Shaping a minibinder against a DUF695 protein

The target was a DUF695 domain-containing protein from Planctomycetia, and the sequence used may represent just one domain. Its binding site centred on an exposed β-strand, with helices and loops alongside.

Target sequence: MSEEYRVVIPDEVFAVLEWTEDDLPAICVVNQSLANFDPKIVFAWHLSIIVDCAELADNGMPTLDENVILDQIGDHFDENIKADGNALFLARITWNGTRQFLYRVYDPKVVNAFLTDIIQNDKHIRPFDFRMELDKDWEFANYYLKHWET

Starting minibinder, 85 residues: MARVEVKDGVLIVTVLDEDGEVVLIEVFKQQGKDEEAVEEFRELVEDVREFVKSTDDAEEIKEFLREAMEIFRKQRKLRRLREQQ

Predicted structure:
Amino acid sequence: MSEEYRVVIPDEVFAVLEWTEDDLPAICVVNQSLANFDPKIVFAWHLSIIVDCAELADNGMPTLDENVILDQIGDHFDENIKADGNALFLARITWNGTRQFLYRVYDPKVVNAFLTDIIQNDKHIRPFDFRMELDKDWEFANYYLKHWET
Amino acid sequence: MARVEVKDGVLIVTVLDEDGEVVLIEVFKQQGKDEEAVEEFRELVEDVREFVKSTDDAEEIKEFLREAMEIFRKQRKLRRLREQQ
Repeated sequence: MSEEYRVVIPDEVFAVLEWTEDDLPAICVVNQSLANFDPKIVFAWHLSIIVDCAELADNGMPTLDENVILDQIGDHFDENIKADGNALFLARITWNGTRQFLYRVYDPKVVNAFLTDIIQNDKHIRPFDFRMELDKDWEFANYYLKHWET
Repeated sequence: MARVEVKDGVLIVTVLDEDGEVVLIEVFKQQGKDEEAVEEFRELVEDVREFVKSTDDAEEIKEFLREAMEIFRKQRKLRRLREQQ
């Protein structure tokens, strides 16, 4: 065991942020408990999953029925990505026909295996892509966390 | 530098820094089984392989991949719109 940090994962505390991007509404649910989380270096990987919505209102938001499906997808991601303390949920953003899920990840190989298995075996309910990028200073996460002190 | 893996319509790009440590994993999936989707994916793979061979700079590769994914997402959206007509 080479890691010296003792990690306590905080209870999730959600805030809702709303804005307009390219003249379309954006809604973000952010886990504000991460604003003061330490040690940040343990969860150095920034995971972005972007899921395509199928049924949309004119403003690019999912319909009520589509939102039920997107919530089921999000629950499945949460159950598998956060397993064994491997990730922290950061945020969920809905905008322009997409739902984006953001996590801070400890071991990217575990998450890559999970998501790639879904993609390679055509298990996905909706098309999605993902990107995992090393972000030791939490620069990508801080964009979302700086607003939580509303 | 980067490692490029392609299997069953899935492209996995793993970017490494100067010390050989992984700094990015990005995954693309072929968007359909029709000729257009197959050709779009083949072109993407060729472009990625060519760019990865042209540079060892991880930051250049990461930016190229970010731009490639944005184009790929736009193609996916256009395909969806055409299928709705």

All structures and outcomes described here came from computation, and none from a binding experiment.

In the starting model, the binder's third strand paired with the target's strand, forming backbone hydrogen bonds from binder Val23, Ile25 and Val27 to target Leu134, Met132 and Phe130. The binder's second helix lay across the neighbouring surface. Each variant was built on the current lead, initially this design, and compared with it.

The first variant combined Phe72Met and Gln75Arg in the second helix, and predicted affinity stayed about the same. Neither position held a steady contact with the target before or after, which probably explained the tolerance. Nearby, binder Arg66 lost its salt bridge to target Glu133 but also escaped the like charge of target Arg131. Neither mutation was kept.

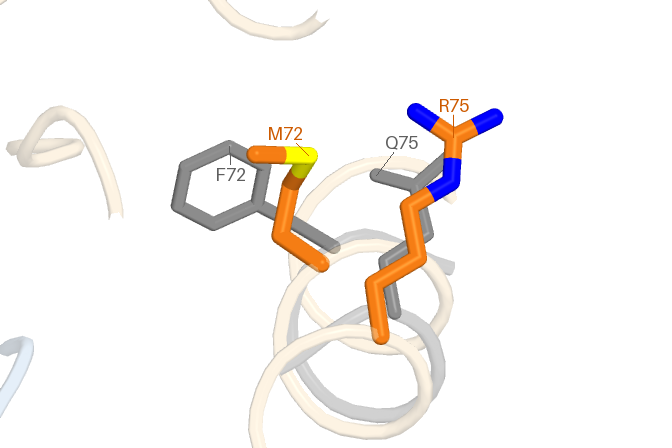
Phe72Met and Gln75Arg, with old side chains gray and new ones orange; target residues, blue in the close-ups, are too distant to appear here. Each close-up shows one of several predicted models, with close polar atoms joined by dashes; the description keeps to bonds found in a majority of the models.

Leu24Asn, in the pairing strand, was inferior by the score. Leucine had rested against target Arg131 and Glu133, whereas the variant could not be placed on the target with confidence, so its contacts were unknown. Asparagine is polar and a poor strand former, and either property might have unsettled the pairing.

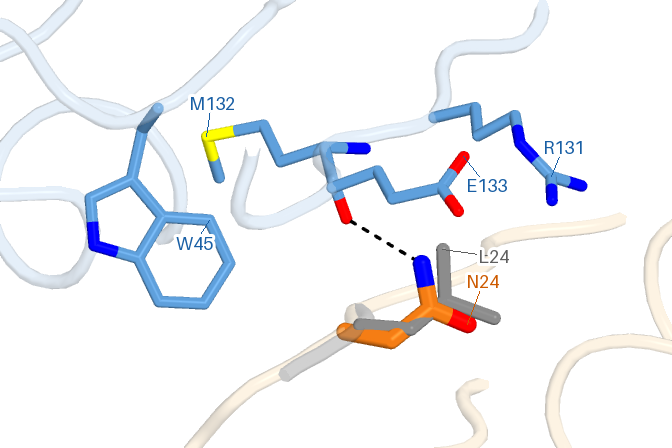
Leu24Asn with target Trp45, Arg131, Met132 and Glu133.

With Met69Tyr, in the second helix, the modelled interaction was essentially unchanged. Methionine had touched target Asp129, and the larger ring reached target Ile50 as well. However, binder Arg73 lost its own contact with Ile50, and binder Lys62 lost a hydrogen bond to target Arg131. Gains and losses may have cancelled, and methionine stayed.

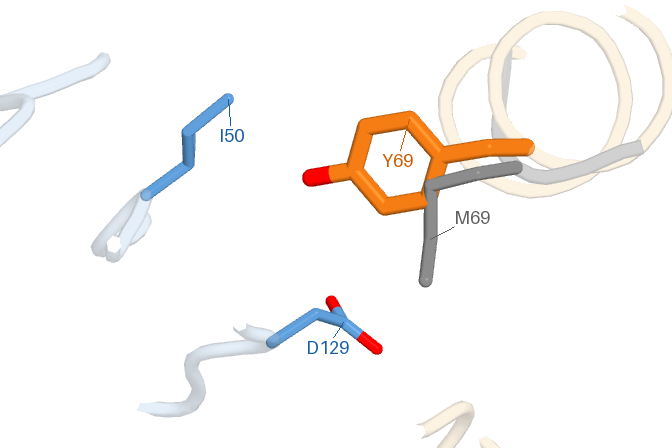
Met69Tyr with target Ile50 and Asp129.

Lys77Leu, farther along that helix, left predicted affinity level. Lysine's hydrogen bond to target Asn96 gave way to packing between leucine and target Thr98. This looked like an even exchange of a polar contact for a nonpolar one, and the starting design remained the current lead.

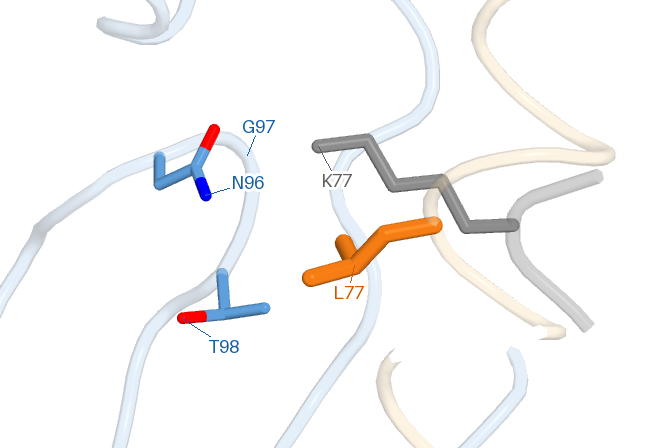
Lys77Leu with target Asn96, Gly97 and Thr98.

Leu24Ala and Glu26Tyr were made together in the pairing strand, and predicted affinity increased greatly. Alanine kept leucine's contact with target Glu133 but no longer reached target Arg131. At position 26, glutamate had formed a salt bridge with Arg131, while tyrosine lay against both Arg131 and Glu133 and hydrogen-bonded to the latter. An aromatic ring can cover the long stems of charged side chains, leaving its hydroxyl to meet a charged tip.

The helix contacts shifted too. Binder Met69 gained target Phe130 and Arg131, although binder Lys62 lost its bonds to Arg131 and Glu133. This comparison alone could not divide the credit between the mutations, and both entered the current lead.

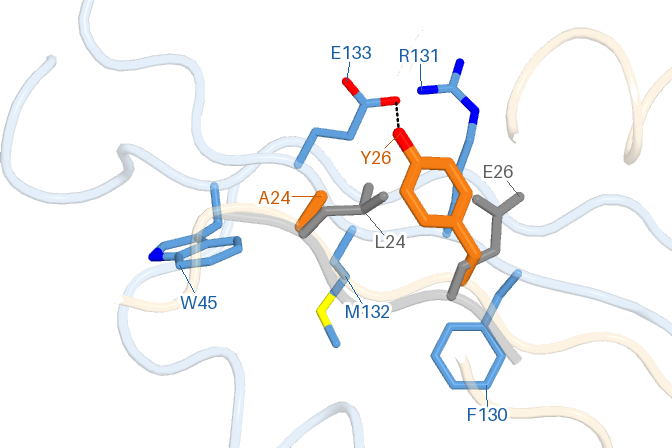
Leu24Ala and Glu26Tyr with target Trp45, Phe130, Arg131, Met132 and Glu133.

Lys77Leu was tried again on this new background, and the modelled interaction got stronger. Both lysine and leucine leaned on target Asn96, so here lysine had no hydrogen bond to give up. Binder Arg80 gained a hydrogen bond to the backbone of target Cys53, while binder Lys29 lost one to target Ile119. The contacts did not fully explain the gain, but the result showed that a mutation's effect could depend on its background. Leu77 was carried forward.

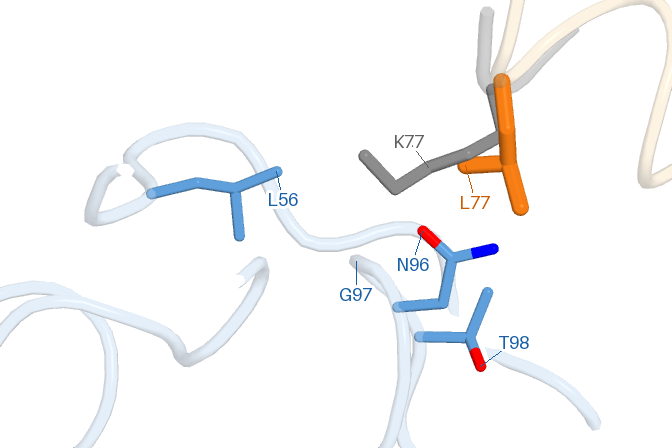
Lys77Leu with target Leu56, Asn96, Gly97 and Thr98.

Arg66Asn, in the second helix, decreased predicted affinity. Arginine had packed against target Arg131 and Glu133 and formed a salt bridge with Glu133. The short, neutral asparagine hydrogen-bonded to both, and binder Glu70 gained a salt bridge to Arg131, but these apparently did not replace arginine's packing and charge. Arg66 was retained.

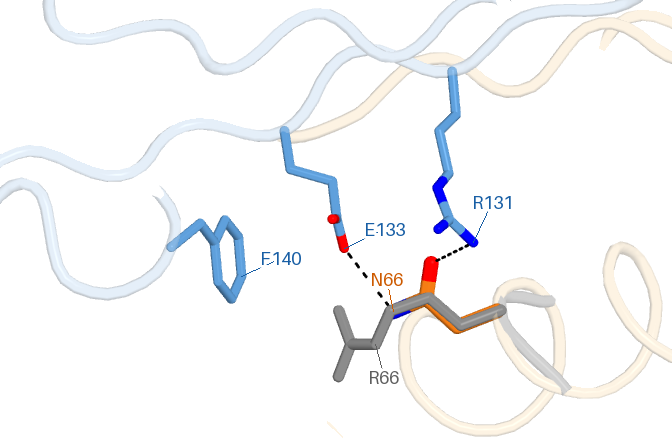
Arg66Asn with target Arg131, Glu133 and Phe140.

Val10Leu, in the binder's second strand, made the modelled interaction much weaker. Valine had touched target Ile119, and leucine touched both Ile119 and Gln120, so the contacts alone did not account for the drop. Possibly the longer side chain crowded this target helix, or the strand preferred a β-branched residue. Valine stayed.

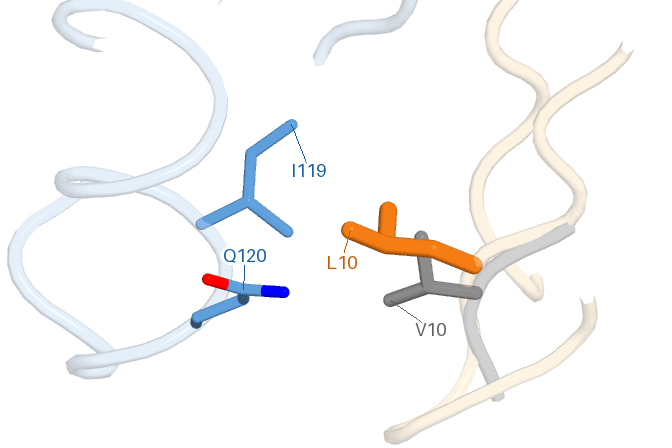
Val10Leu with target Ile119 and Gln120.

Tyr26Glu restored the original strand residue while keeping Ala24, and it was far inferior by the score. Glutamate still touched target Arg131 but had neither tyrosine's packing nor its hydrogen bond with target Glu133. Binder Met69 also let go of target Phe130 and Arg131, and a restored salt bridge from binder Lys62 to Glu133 did not compensate. This reversal isolated Tyr26 as an important contributor, perhaps partly through supporting the helix contacts. The current lead kept it.

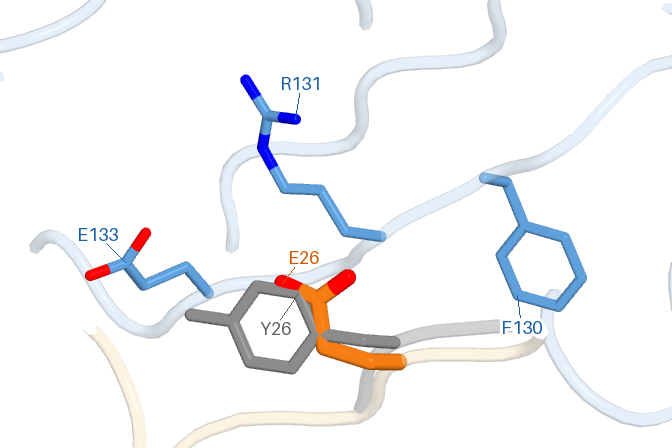
Tyr26Glu with target Phe130, Arg131 and Glu133.

Val27Met, also in the pairing strand, made no real difference to predicted affinity. Methionine preserved valine's backbone hydrogen bond and packing with target Phe130, and additionally reached target Ile119, Phe128 and Asp129. Binder Arg66 meanwhile lost packing against target Glu133. There seemed to be room for a longer side chain but no net reward, and the mutation was dropped.

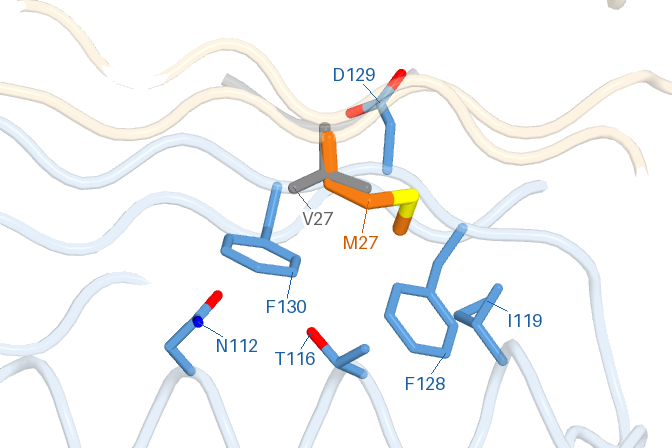
Val27Met with target Asn112, Thr116, Ile119, Phe128, Asp129 and Phe130.

Gln31Arg, in the loop after the pairing strand, was superior by the score. Glutamine had touched only target Pro127. Arginine kept that contact, added packing against target Asp52 and Phe128, and formed salt bridges with Asp52 and Asp129. A long, positive side chain probably suited this pair of neighbouring acids. Binder Lys29 also gained hydrogen bonds to target Ile119 and Asp129, and this variant became the current lead.

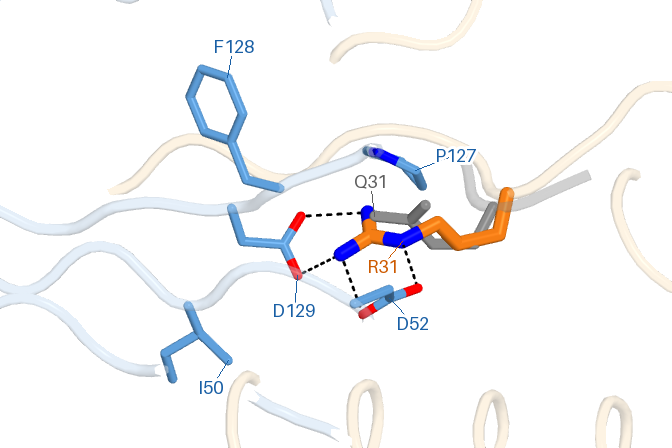
Gln31Arg with target Ile50, Asp52, Pro127, Phe128 and Asp129.

Reversing a helix charge with Arg66Glu weakened the modelled interaction. In the current lead, arginine lay against target Arg131, Glu133 and Phe140, with its salt bridge to Glu133. Glutamate paired with Arg131 instead and lost the other two partners. Binder Lys62 took over the bridge to Glu133, while binder Tyr26 lost its packing there. Simply having a salt bridge was apparently not enough, and the mutation was discarded.

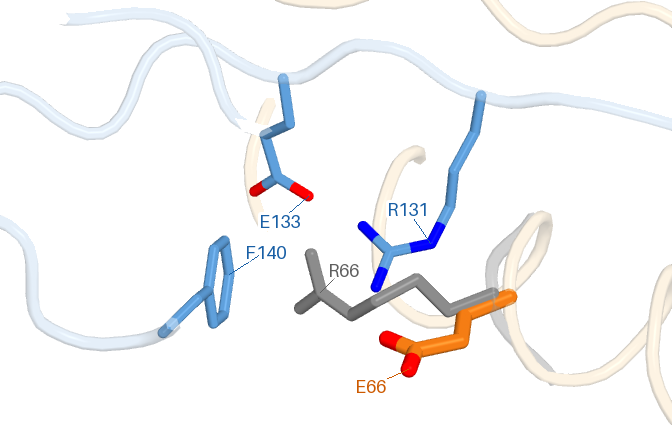
Arg66Glu with target Arg131, Glu133 and Phe140.

Arg66Lys preserved the positive charge, and predicted affinity decreased. Lysine kept none of arginine's packing or its salt bridge, and sat close to the like charge of target Arg131. Once more, binder Lys62 bridged to target Glu133 and binder Tyr26 lost packing against it. Together, the three replacements suggested that arginine's reach and flat guanidinium group mattered beyond charge alone, and it remained in place.

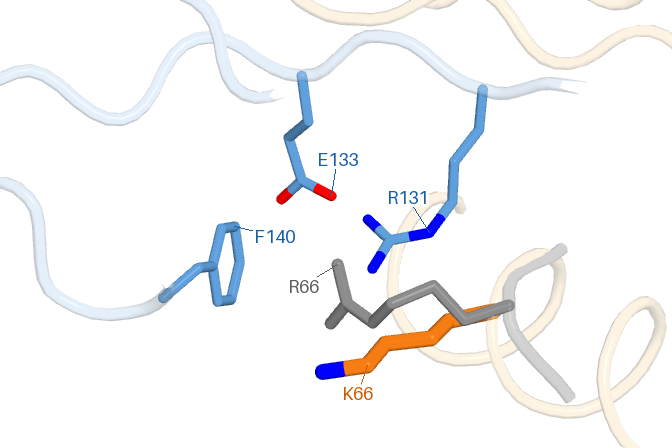
Arg66Lys with target Arg131, Glu133 and Phe140.

Leu77Gln, in the second helix, was about equal by the score. Glutamine kept leucine's contact with target Asn96 and also touched target Gly97, hydrogen-bonding to its backbone. This target loop thus seemed to accept polar and nonpolar neutral partners alike. The current lead kept leucine.

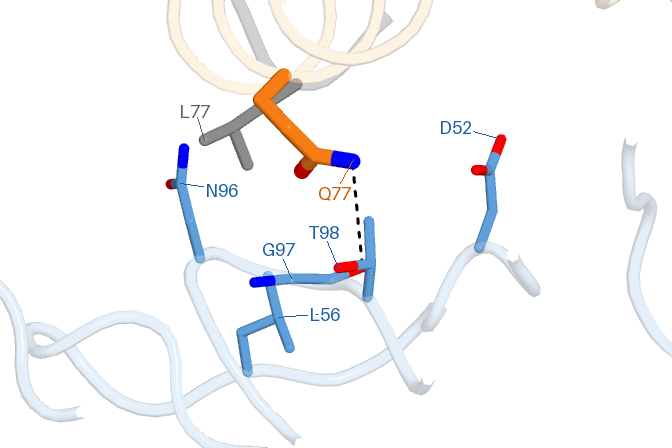
Leu77Gln with target Asp52, Leu56, Asn96, Gly97 and Thr98.

Lys62Glu and Met69Leu were combined in the same helix, and predicted affinity decreased sharply. Lysine had only grazed target Glu133, but glutamate put a negative charge beside that acid. Leucine kept methionine's contacts with target Asp129 and Arg131 while losing Phe130, and binder Lys29 lost its hydrogen bond to target Ile119. Repulsion, poorer packing or both could have been responsible. Neither mutation was carried forward.

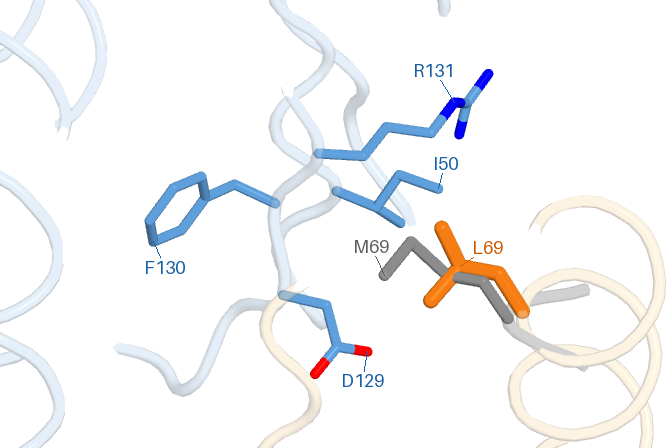
Met69Leu with target Ile50, Asp129, Phe130 and Arg131.

With Lys29Phe, in the pairing strand, the modelled interaction got weaker. Lysine had formed a salt bridge with target Asp122 and a hydrogen bond to the backbone of target Ile119. Phenylalanine could make neither, although it still packed against Ile119, kept the backbone bond to target Asp129 and added contacts with target His124 and Pro127. Binder Arg66 also lost packing against target Arg131 and Phe140. The ring's added surface seemed a poor trade for the amine, so lysine stayed.

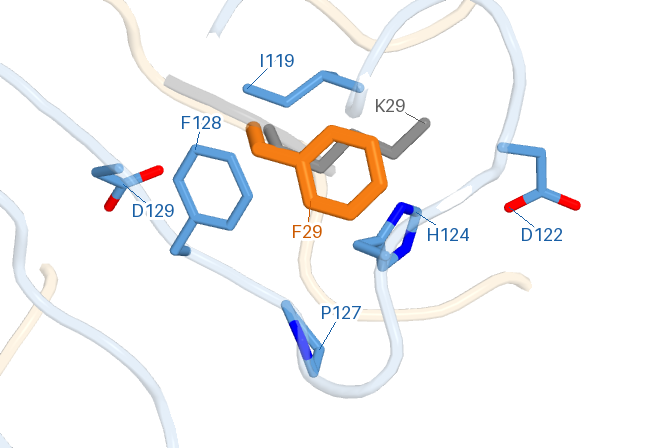
Lys29Phe with target Ile119, Asp122, His124, Pro127, Phe128 and Asp129.

Tyr26His in the strand, together with Lys74Arg in the helix, left predicted affinity about where it had been. Histidine retained tyrosine's packing on target Arg131 and its hydrogen bond to target Glu133, though not the packing against Glu133. Lys74 had formed a salt bridge with target Asp22 and touched target Trp95, whereas arginine found no lasting partner. A smaller hydrogen-bonding ring appeared workable at position 26, although the two effects were not separated. Neither mutation was adopted.

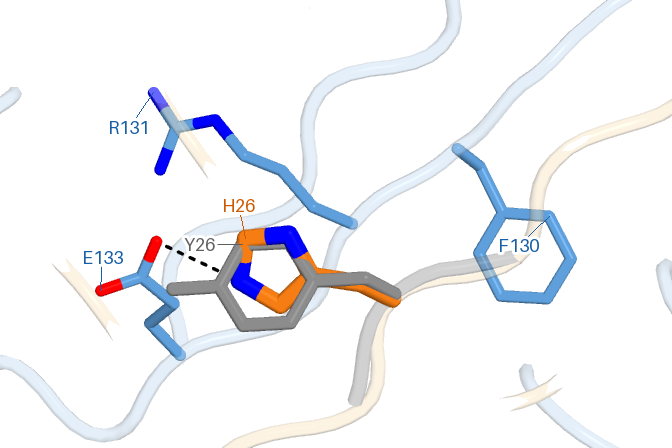
Tyr26His with target Phe130, Arg131 and Glu133.

The best design overall carried Leu24Ala, Glu26Tyr, Gln31Arg and Lys77Leu. It was far superior to the start by the score, and its interface was predicted with confidence.

Final sequence: MARVEVKDGVLIVTVLDEDGEVVAIYVFKQRGKDEEAVEEFRELVEDVREFVKSTDDAEEIKEFLREAMEIFRKQRLLRRLREQQ

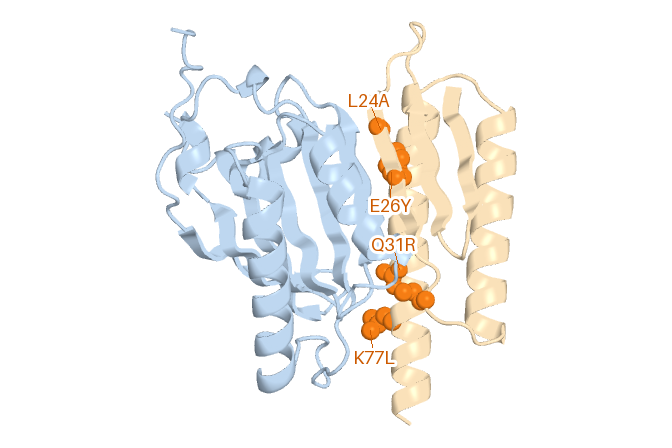
The final complex, with the target pale blue, the binder pale orange and the side chains that differ from the start as orange spheres.

The predictions favored a binder that paired its backbone with the target's exposed strand through positions 23, 25 and 27, then covered the charged side chains along it. Over target Arg131 and Glu133, they favored a hydrogen-bonding ring at binder position 26, with alanine at 24 and arginine at 66, and Met69 packed alongside. Target Asp52 and Asp129 were well served by arginine at binder position 31, and target Asp122 by lysine at 29. Compact valine suited binder position 10, against target Ile119, while leucine or glutamine served at 77, beside target Asn96.

The choices to avoid, by these predictions, were asparagine at binder position 24, glutamate at 26, leucine at 10, phenylalanine at 29, any tested replacement for Arg66, and the combination of Glu62 with Leu69. Touching more target residues did not by itself raise predicted affinity; the models more often rewarded side chains that combined packing with a well-placed polar bond.